Engineer: How does a binder grip a mostly helical surface where greasy side chains lie among polar and charged ones? That is the problem at this site on the response regulator PleD from Bacteroidota.

The target sequence is: MAGVGKYSRIMLVDDNPMDNLVNSKLIESAGFAKSIKVFETAKETLEFLKNAKSDDLPEIIFLDIIMPGMDGFQFLEEFEKLGDGIVKQSKVVLLSTSDSFKDLNRANKNKLVRKFLNKPLTNEMLLAINI

The starting binder, a 94-residue minibinder, is: SAEEDFEGMSPEELLELVEEMIDNGEDLQDIIEVAIEFFDKIAKKHPYLRKSAKAMKALIKYYRSKGQNGEADEDYVKKHIKEMLEMLKEALKQ

Predicted starting complex, target first:
Amino acid sequence: MAGVGKYSRIMLVDDNPMDNLVNSKLIESAGFAKSIKVFETAKETLEFLKNAKSDDLPEIIFLDIIMPGMDGFQFLEEFEKLGDGIVKQSKVVLLSTSDSFKDLNRANKNKLVRKFLNKPLTNEMLLAINI
Amino acid sequence: SAEEDFEGMSPEELLELVEEMIDNGEDLQDIIEVAIEFFDKIAKKHPYLRKSAKAMKALIKYYRSKGQNGEADEDYVKKHIKEMLEMLKEALKQ
Repeated sequence: MAGVGKYSRIMLVDDNPMDNLVNSKLIESAGFAKSIKVFETAKETLEFLKNAKSDDLPEIIFLDIIMPGMDGFQFLEEFEKLGDGIVKQSKVVLLSTSDSFKDLNRANKNKLVRKFLNKPLTNEMLLAINI
Repeated sequence: SAEEDFEGMSPEELLELVEEMIDNGEDLQDIIEVAIEFFDKIAKKHPYLRKSAKAMKALIKYYRSKGQNGEADEDYVKKHIKEMLEMLKEALKQ
């Protein structure tokens, strides 16, 4: 089953290296994706996406809301500016550490957000993703 | 259990026990149960590590399920338990 993943390329964007480790190991162990790219800041992520070839764009971006500097919602504002070619190919799943109704409402109103999930990410959540 | 050692052990003692069990090649399911106890104690004792410890516990429970079904690569799982322990150990120093 090596190289057999539901998705070819996914991205994790989270300033917490422990969360990135756990999520990448879960995704790998579940066979969810063939490759995983990890970023600890929104800025690095945007630079990568801006310069990426179409074939290198992630199919899914798992995006933490709370990050220093540029948070997940601010990332989405800048992400939208990258243009339809990138925005339509890279679907965003927001990750939250709380049951904030404010963040949930904000996510539901954002057309770029395909799913809103609470951390910790689980195998059951991955199985439910079909986007 | 017949022995209540885990309830009286500090997080540091549990961490050393998990590391020793891995190095000694002990049964993966036994290693996982001690690791779960360790993550539970970290979550209780260190509030700002609680979310990370919960995430690590969830992953370990997933590994437990795969191991019970004969689907786990034991060397892979033991390696990543060690990685999680090292990250928490480093975080506790800061």

Analyst: It has to cover the nonpolar patches without leaving polar groups stranded, and it approaches with its third and fourth helices. All structures and binding outcomes here are computed, not measured. Each trial mutates the parent, the best design so far.

Engineer: Binder Met56, in helix 3, rests against target Met18 and Val22. True or false: Met56→Ile binds less tightly than the parent.

Analyst: True, it is predicted to bind less tightly. No reliable pose emerges. Isoleucine branches near the backbone and may lack methionine's flexible reach.

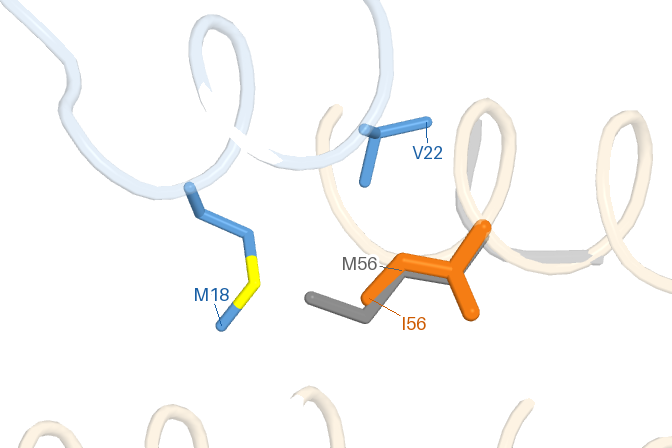
Met56→Ile near target Met18 and Val22, with the old side chain gray, the new one orange and target residues blue. These views use one predicted model apiece and draw its polar contacts as dashes; only those that persist from model to model count as bonds in the text.

Engineer: Binder Ser52, a turn earlier, also touches target Met18. Is Ser52→Ala harmful or helpful?

Analyst: Very harmful, the prediction says, and the placement becomes uncertain. Only a hydroxyl is removed, so it may have a polar role that the packing contact doesn't reveal.

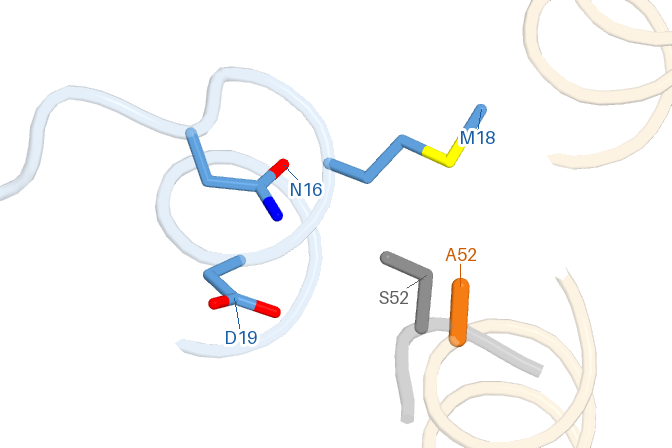
Ser52→Ala near target Asn16, Met18 and Asp19.

Engineer: Back to the methionine against target Met18 and Val22. Is binding enhanced by Met56→Ala?

Analyst: No, predicted binding is diminished. Alanine only grazes target Val22. Binder Ala55 picks up Val22, and binder Met84 and Leu88 meet target Met18, but binder Lys66 loses its hydrogen bond to the target's Ser29 backbone. Both replacements suggest that position 56 needs length.

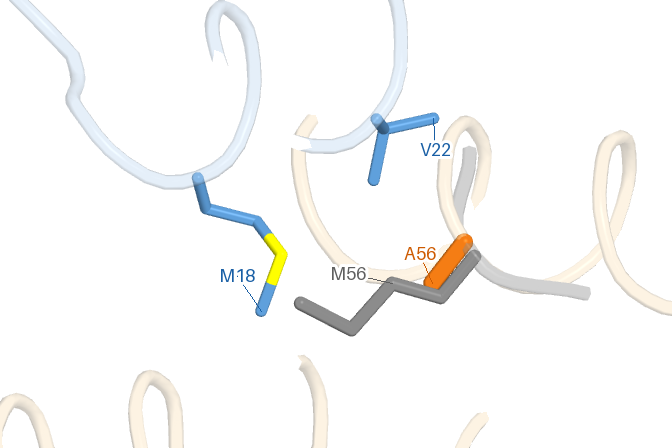
Met56→Ala near target Met18 and Val22.

Engineer: Binder His80, in helix 4, lies against target Lys25. How does binding shift, if at all, with His80→Asp?

Analyst: It shifts upward in the prediction, making this the new parent. Aspartate keeps the contact and adds a salt bridge to Lys25, the likely source of the gain. Binder Glu83 also settles against target Leu21, while binder Tyr76 loses a hydrogen bond to target Ser29.

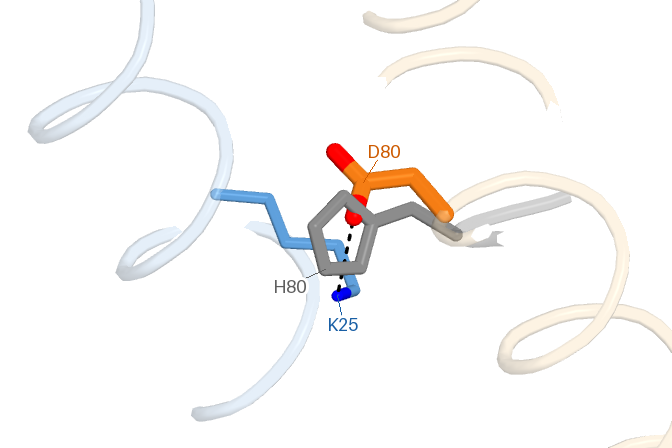
His80→Asp near target Lys25.

Engineer: Binder Ala58, in helix 3, just brushes Pro120 in a target loop. Does Ala58→Leu weaken the interaction?

Analyst: No, the modelled interaction tightens, and Leu58 joins Asp80 in the parent. Leucine sits against the proline ring, probably burying nonpolar surface that alanine can scarcely reach.

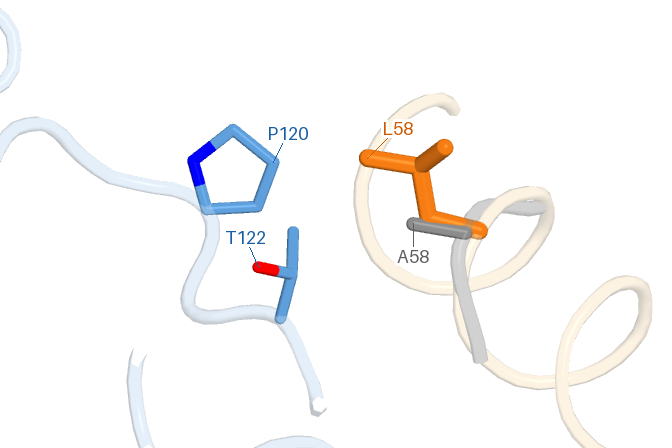
Ala58→Leu near target Pro120 and Thr122.

Engineer: Binder Tyr62, a turn further on, covers target Leu26, Ser29, Ala30 and Asn123. True or false: Tyr62→Phe binds less tightly than the parent.

Analyst: False; predicted binding is roughly equal, so tyrosine stays. Phenylalanine covers the same residues, suggesting that the hydroxyl contributes little.

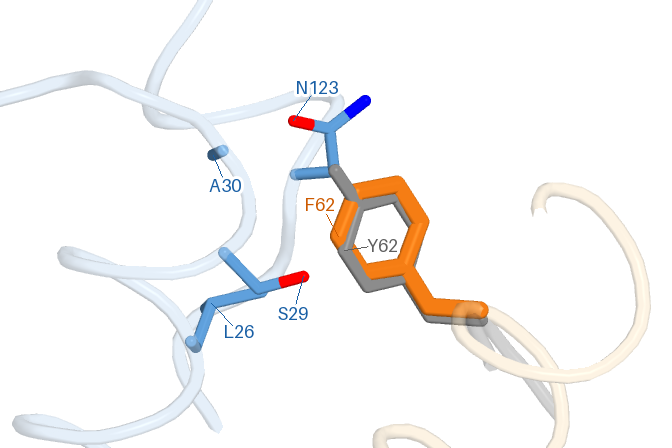
Tyr62→Phe near target Leu26, Ser29, Ala30 and Asn123.

Engineer: Binder Leu59, in helix 3, nestles among target Val22, Lys25 and Leu26. Is Leu59→Met harmful or helpful?

Analyst: Apparently very harmful in the model. Methionine keeps Lys25 and Leu26 but loses Val22, and a new contact between binder Ala55 and target Pro120 doesn't compensate. Both side chains are nonpolar, so leucine's forked shape probably matters.

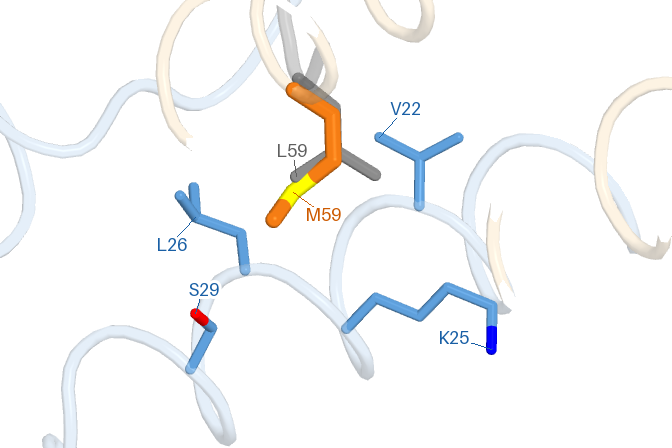
Leu59→Met near target Val22, Lys25, Leu26 and Ser29.

Engineer: Take that same leucine, among the same target residues. Is binding enhanced by Leu59→Pro?

Analyst: No, it is predicted to be greatly diminished, with no dependable pose. Proline lacks a backbone amide hydrogen, so it probably distorts helix 3 as well as giving up leucine's packing.

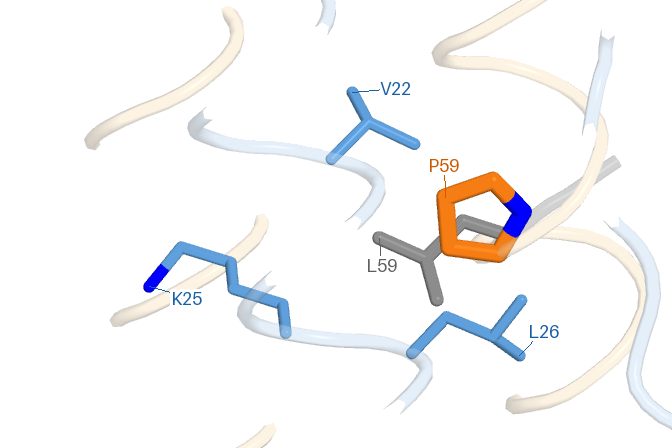
Leu59→Pro laid onto the parent's pose, near target Val22, Lys25 and Leu26.

Engineer: And how does binding shift with Leu59→Gln in that spot?

Analyst: Computed binding shifts sharply downward, and the docking is again uncertain. A polar amide probably suits the target's Val22 and Leu26 poorly. None of these replacements offers leucine's combination of shape and hydrophobicity.

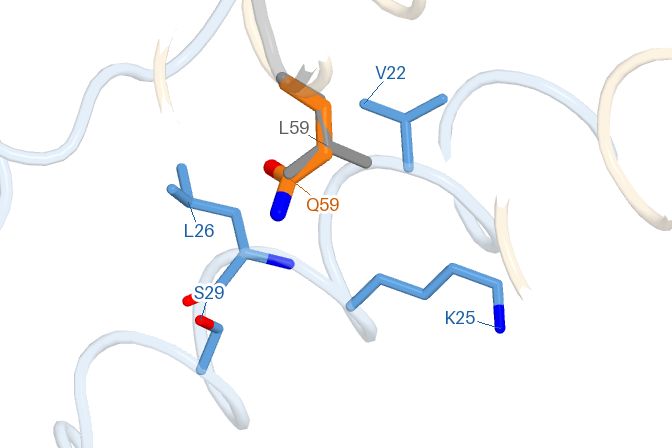
Leu59→Gln laid onto the parent's pose, near target Val22, Lys25, Leu26 and Ser29.

Engineer: Binder Tyr63, also in helix 3, only skims target Lys25 and Ser29. Does Tyr63→Arg weaken the interaction?

Analyst: Yes, it greatly weakens the predicted interaction. Arginine hydrogen-bonds to target Ser29 and binder Tyr62 to target Asn123, while binder Lys66 loses a bond to Ser29. Those contacts don't explain so large a drop, though positive charge near Lys25 may contribute.

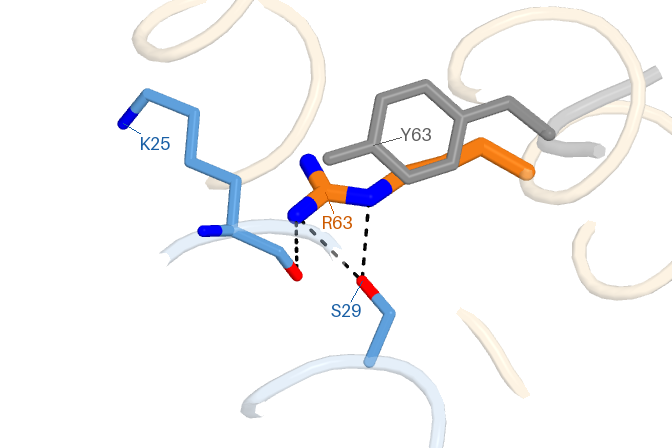
Tyr63→Arg near target Lys25 and Ser29.

Engineer: Binder Asp80 holds its salt bridge with target Lys25. True or false: Asp80→Glu binds less tightly than the parent.

Analyst: True, far less tightly by prediction. Yet the packing and salt bridge persist, and binder Ala55 gains target Pro120. The contacts leave this unexplained; perhaps the longer side chain bridges with poorer geometry.

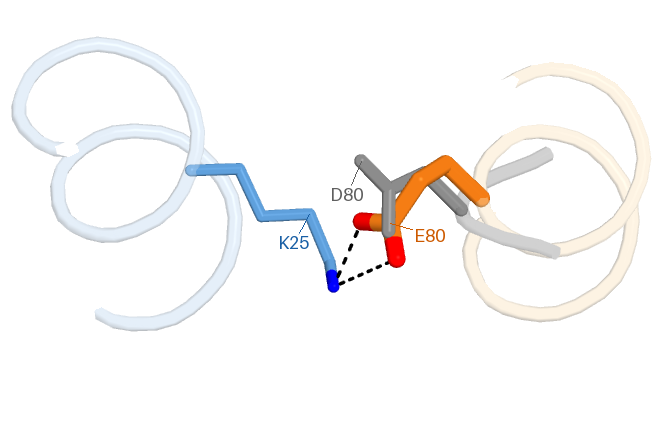
Asp80→Glu near target Lys25.

Engineer: Binder Leu49, in helix 3, makes glancing contact with target Met18. Is Leu49→Val harmful or helpful?

Analyst: Neither, apparently, so leucine stays. In the model, valine is just as marginal, and binder Ala91 comes against Met18. Position 49 seems peripheral.

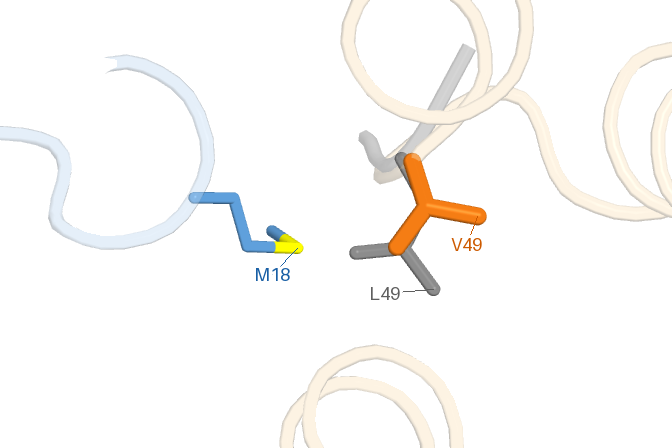
Leu49→Val near target Met18.

Engineer: Return to the binder tyrosine over target Leu26, Ser29, Ala30 and Asn123. Is binding enhanced by Tyr62→His?

Analyst: No, expected binding is diminished. Histidine keeps Leu26 and Asn123 and hydrogen-bonds to Ser29, but no longer covers Ala30. Binder Lys51 also stops packing against target Thr97. Since phenylalanine is tolerated, a larger, less polar ring seems worth more than that bond.

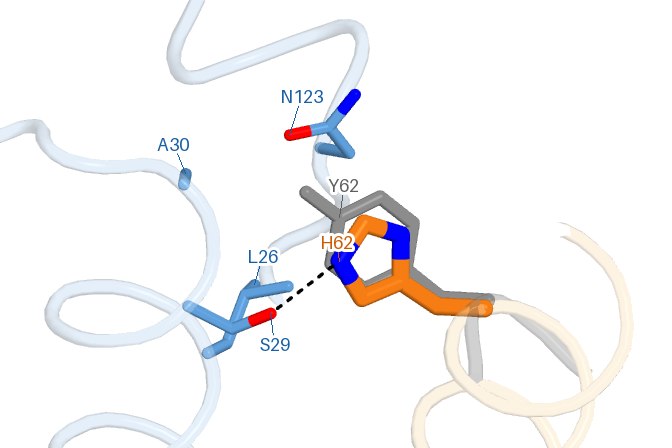
Tyr62→His near target Leu26, Ser29, Ala30 and Asn123.

Engineer: Binder Glu83, in helix 4, touches target Leu21 and forms a salt bridge with target Lys25. How does binding shift with Glu83→Leu?

Analyst: It doesn't shift appreciably in the prediction, and glutamate stays. Leucine keeps only Leu21. Better nonpolar contact may offset the lost bridge, or binder Asp80 may satisfy Lys25 well enough alone.

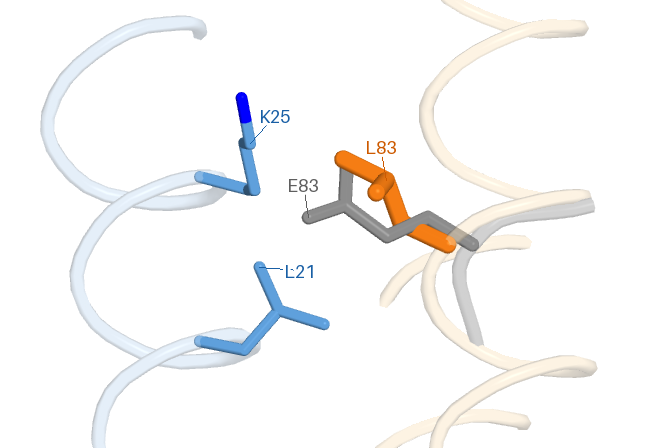
Glu83→Leu near target Leu21 and Lys25.

Engineer: Binder Leu58 leans on target Pro120. Does Leu58→Val weaken the interaction?

Analyst: No, the modelled interaction is essentially unaffected, and the parent keeps leucine. Valine touches both Pro120 and target Thr122. Either branched side chain seems big enough to reach this loop.

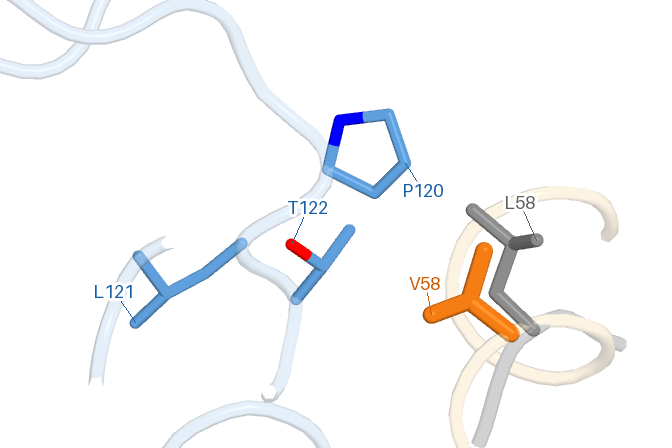
Leu58→Val near target Pro120, Leu121 and Thr122.

Engineer: Binder Lys66, in helix 3, hydrogen-bonds to the backbone and side chain of target Ser29. True or false: Lys66→Ile binds less tightly than the parent.

Analyst: False; computed binding is roughly equal, so lysine stays. Isoleucine makes no lasting contact, and binder Glu83 slips off target Leu21. However, binder Tyr63 gains a hydrogen bond to Ser29, which may compensate.

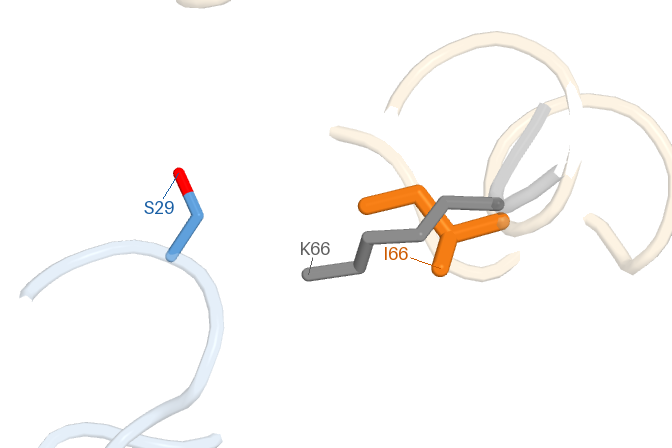
Lys66→Ile near target Ser29.

Engineer: With that same lysine bonded to target Ser29, is Lys66→Glu harmful or helpful?

Analyst: Harmful, according to the prediction. Glutamate has no stable contact either, and no substitute bond appears. Given isoleucine's result, losing lysine is unlikely to be the whole reason. Negative charge may sit badly near the Ser29 backbone carbonyl.

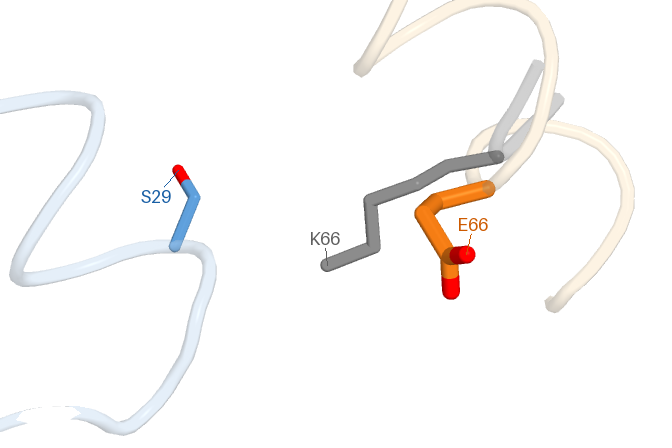
Lys66→Glu near target Ser29.

Engineer: Binder Lys51, in helix 3, touches and hydrogen-bonds to Thr97 in a target loop. Is binding enhanced by Lys51→Asn?

Analyst: Yes, predicted binding is enhanced, and Asn51 enters the parent. Asparagine hardly reaches Thr97, but binder Ser52 gains a hydrogen bond to target Asn16, and binder Ala91 meets target Met18. The shorter side chain may let this end of the interface seat better.

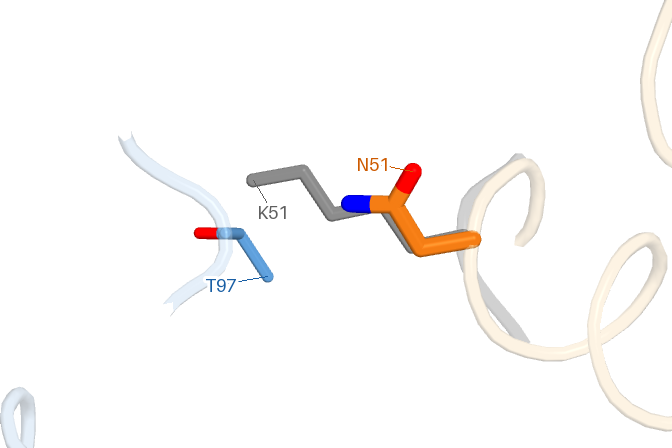
Lys51→Asn near target Thr97.

Engineer: Binder Met84, in helix 4, lightly touches target Leu21 and Val22. How does binding shift with Met84→Leu?

Analyst: Predicted binding doesn't really shift, so methionine stays. Leucine makes fuller contact with Leu21, but either nonpolar side chain seems to serve.

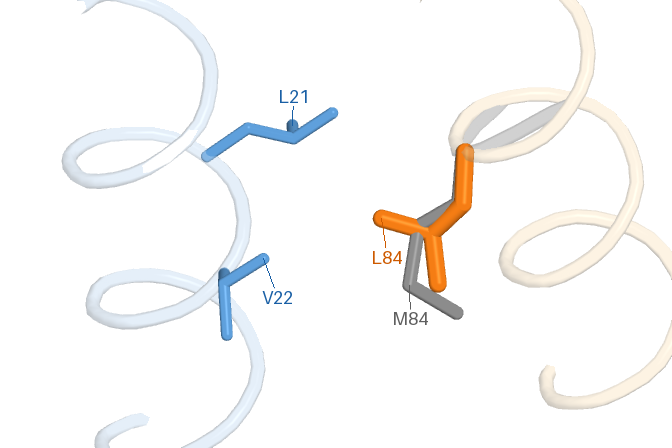
Met84→Leu near target Leu21 and Val22.

Engineer: Which design comes out best overall?

Analyst: The one carrying His80→Asp, Ala58→Leu and Lys51→Asn. It is predicted to bind far better than the start, with a confidently modelled interface.

Its sequence is: SAEEDFEGMSPEELLELVEEMIDNGEDLQDIIEVAIEFFDKIAKKHPYLRNSAKAMKLLIKYYRSKGQNGEADEDYVKKDIKEMLEMLKEALKQ

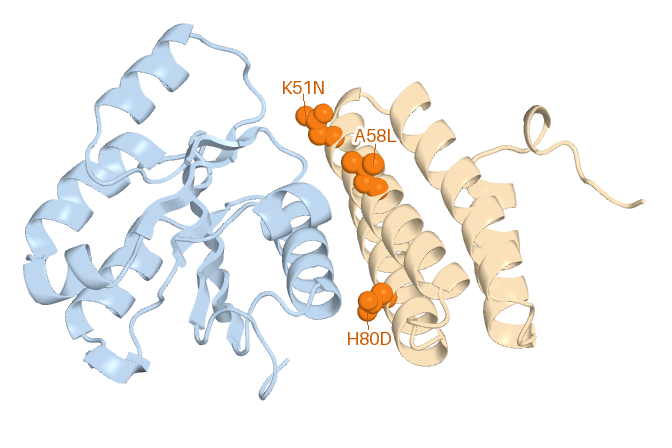
The whole final complex, with the target pale blue, the binder pale orange and side chains that differ from the start as orange spheres.

Engineer: So what does this target want from a binder?

Analyst: The predictions favor a well-fitted nonpolar core from helix 3: a long methionine at 56 over target Met18 and Val22, leucine at 59 among target Val22, Lys25 and Leu26, and tyrosine or phenylalanine at 62. Leucine or valine at 58 extends it to target Pro120. Binder Met87 also covers target Pro17, Met18 and Leu21, though no trial tests it.

Around that core, they favor aspartate at 80 for target Lys25, serine at 52 for target Asn16, and asparagine over lysine at 51. Binder positions 49, 83 and 84 tolerate the nonpolar swaps tried, and 66 accepts isoleucine.

They disfavor shortening 56, reshaping 59, alanine at 52, histidine at 62, arginine at 63, and glutamate at 66 or 80. Here, a new hydrogen bond or a preserved salt bridge does not guarantee good predicted binding; the side chain's size and shape seem to count as much.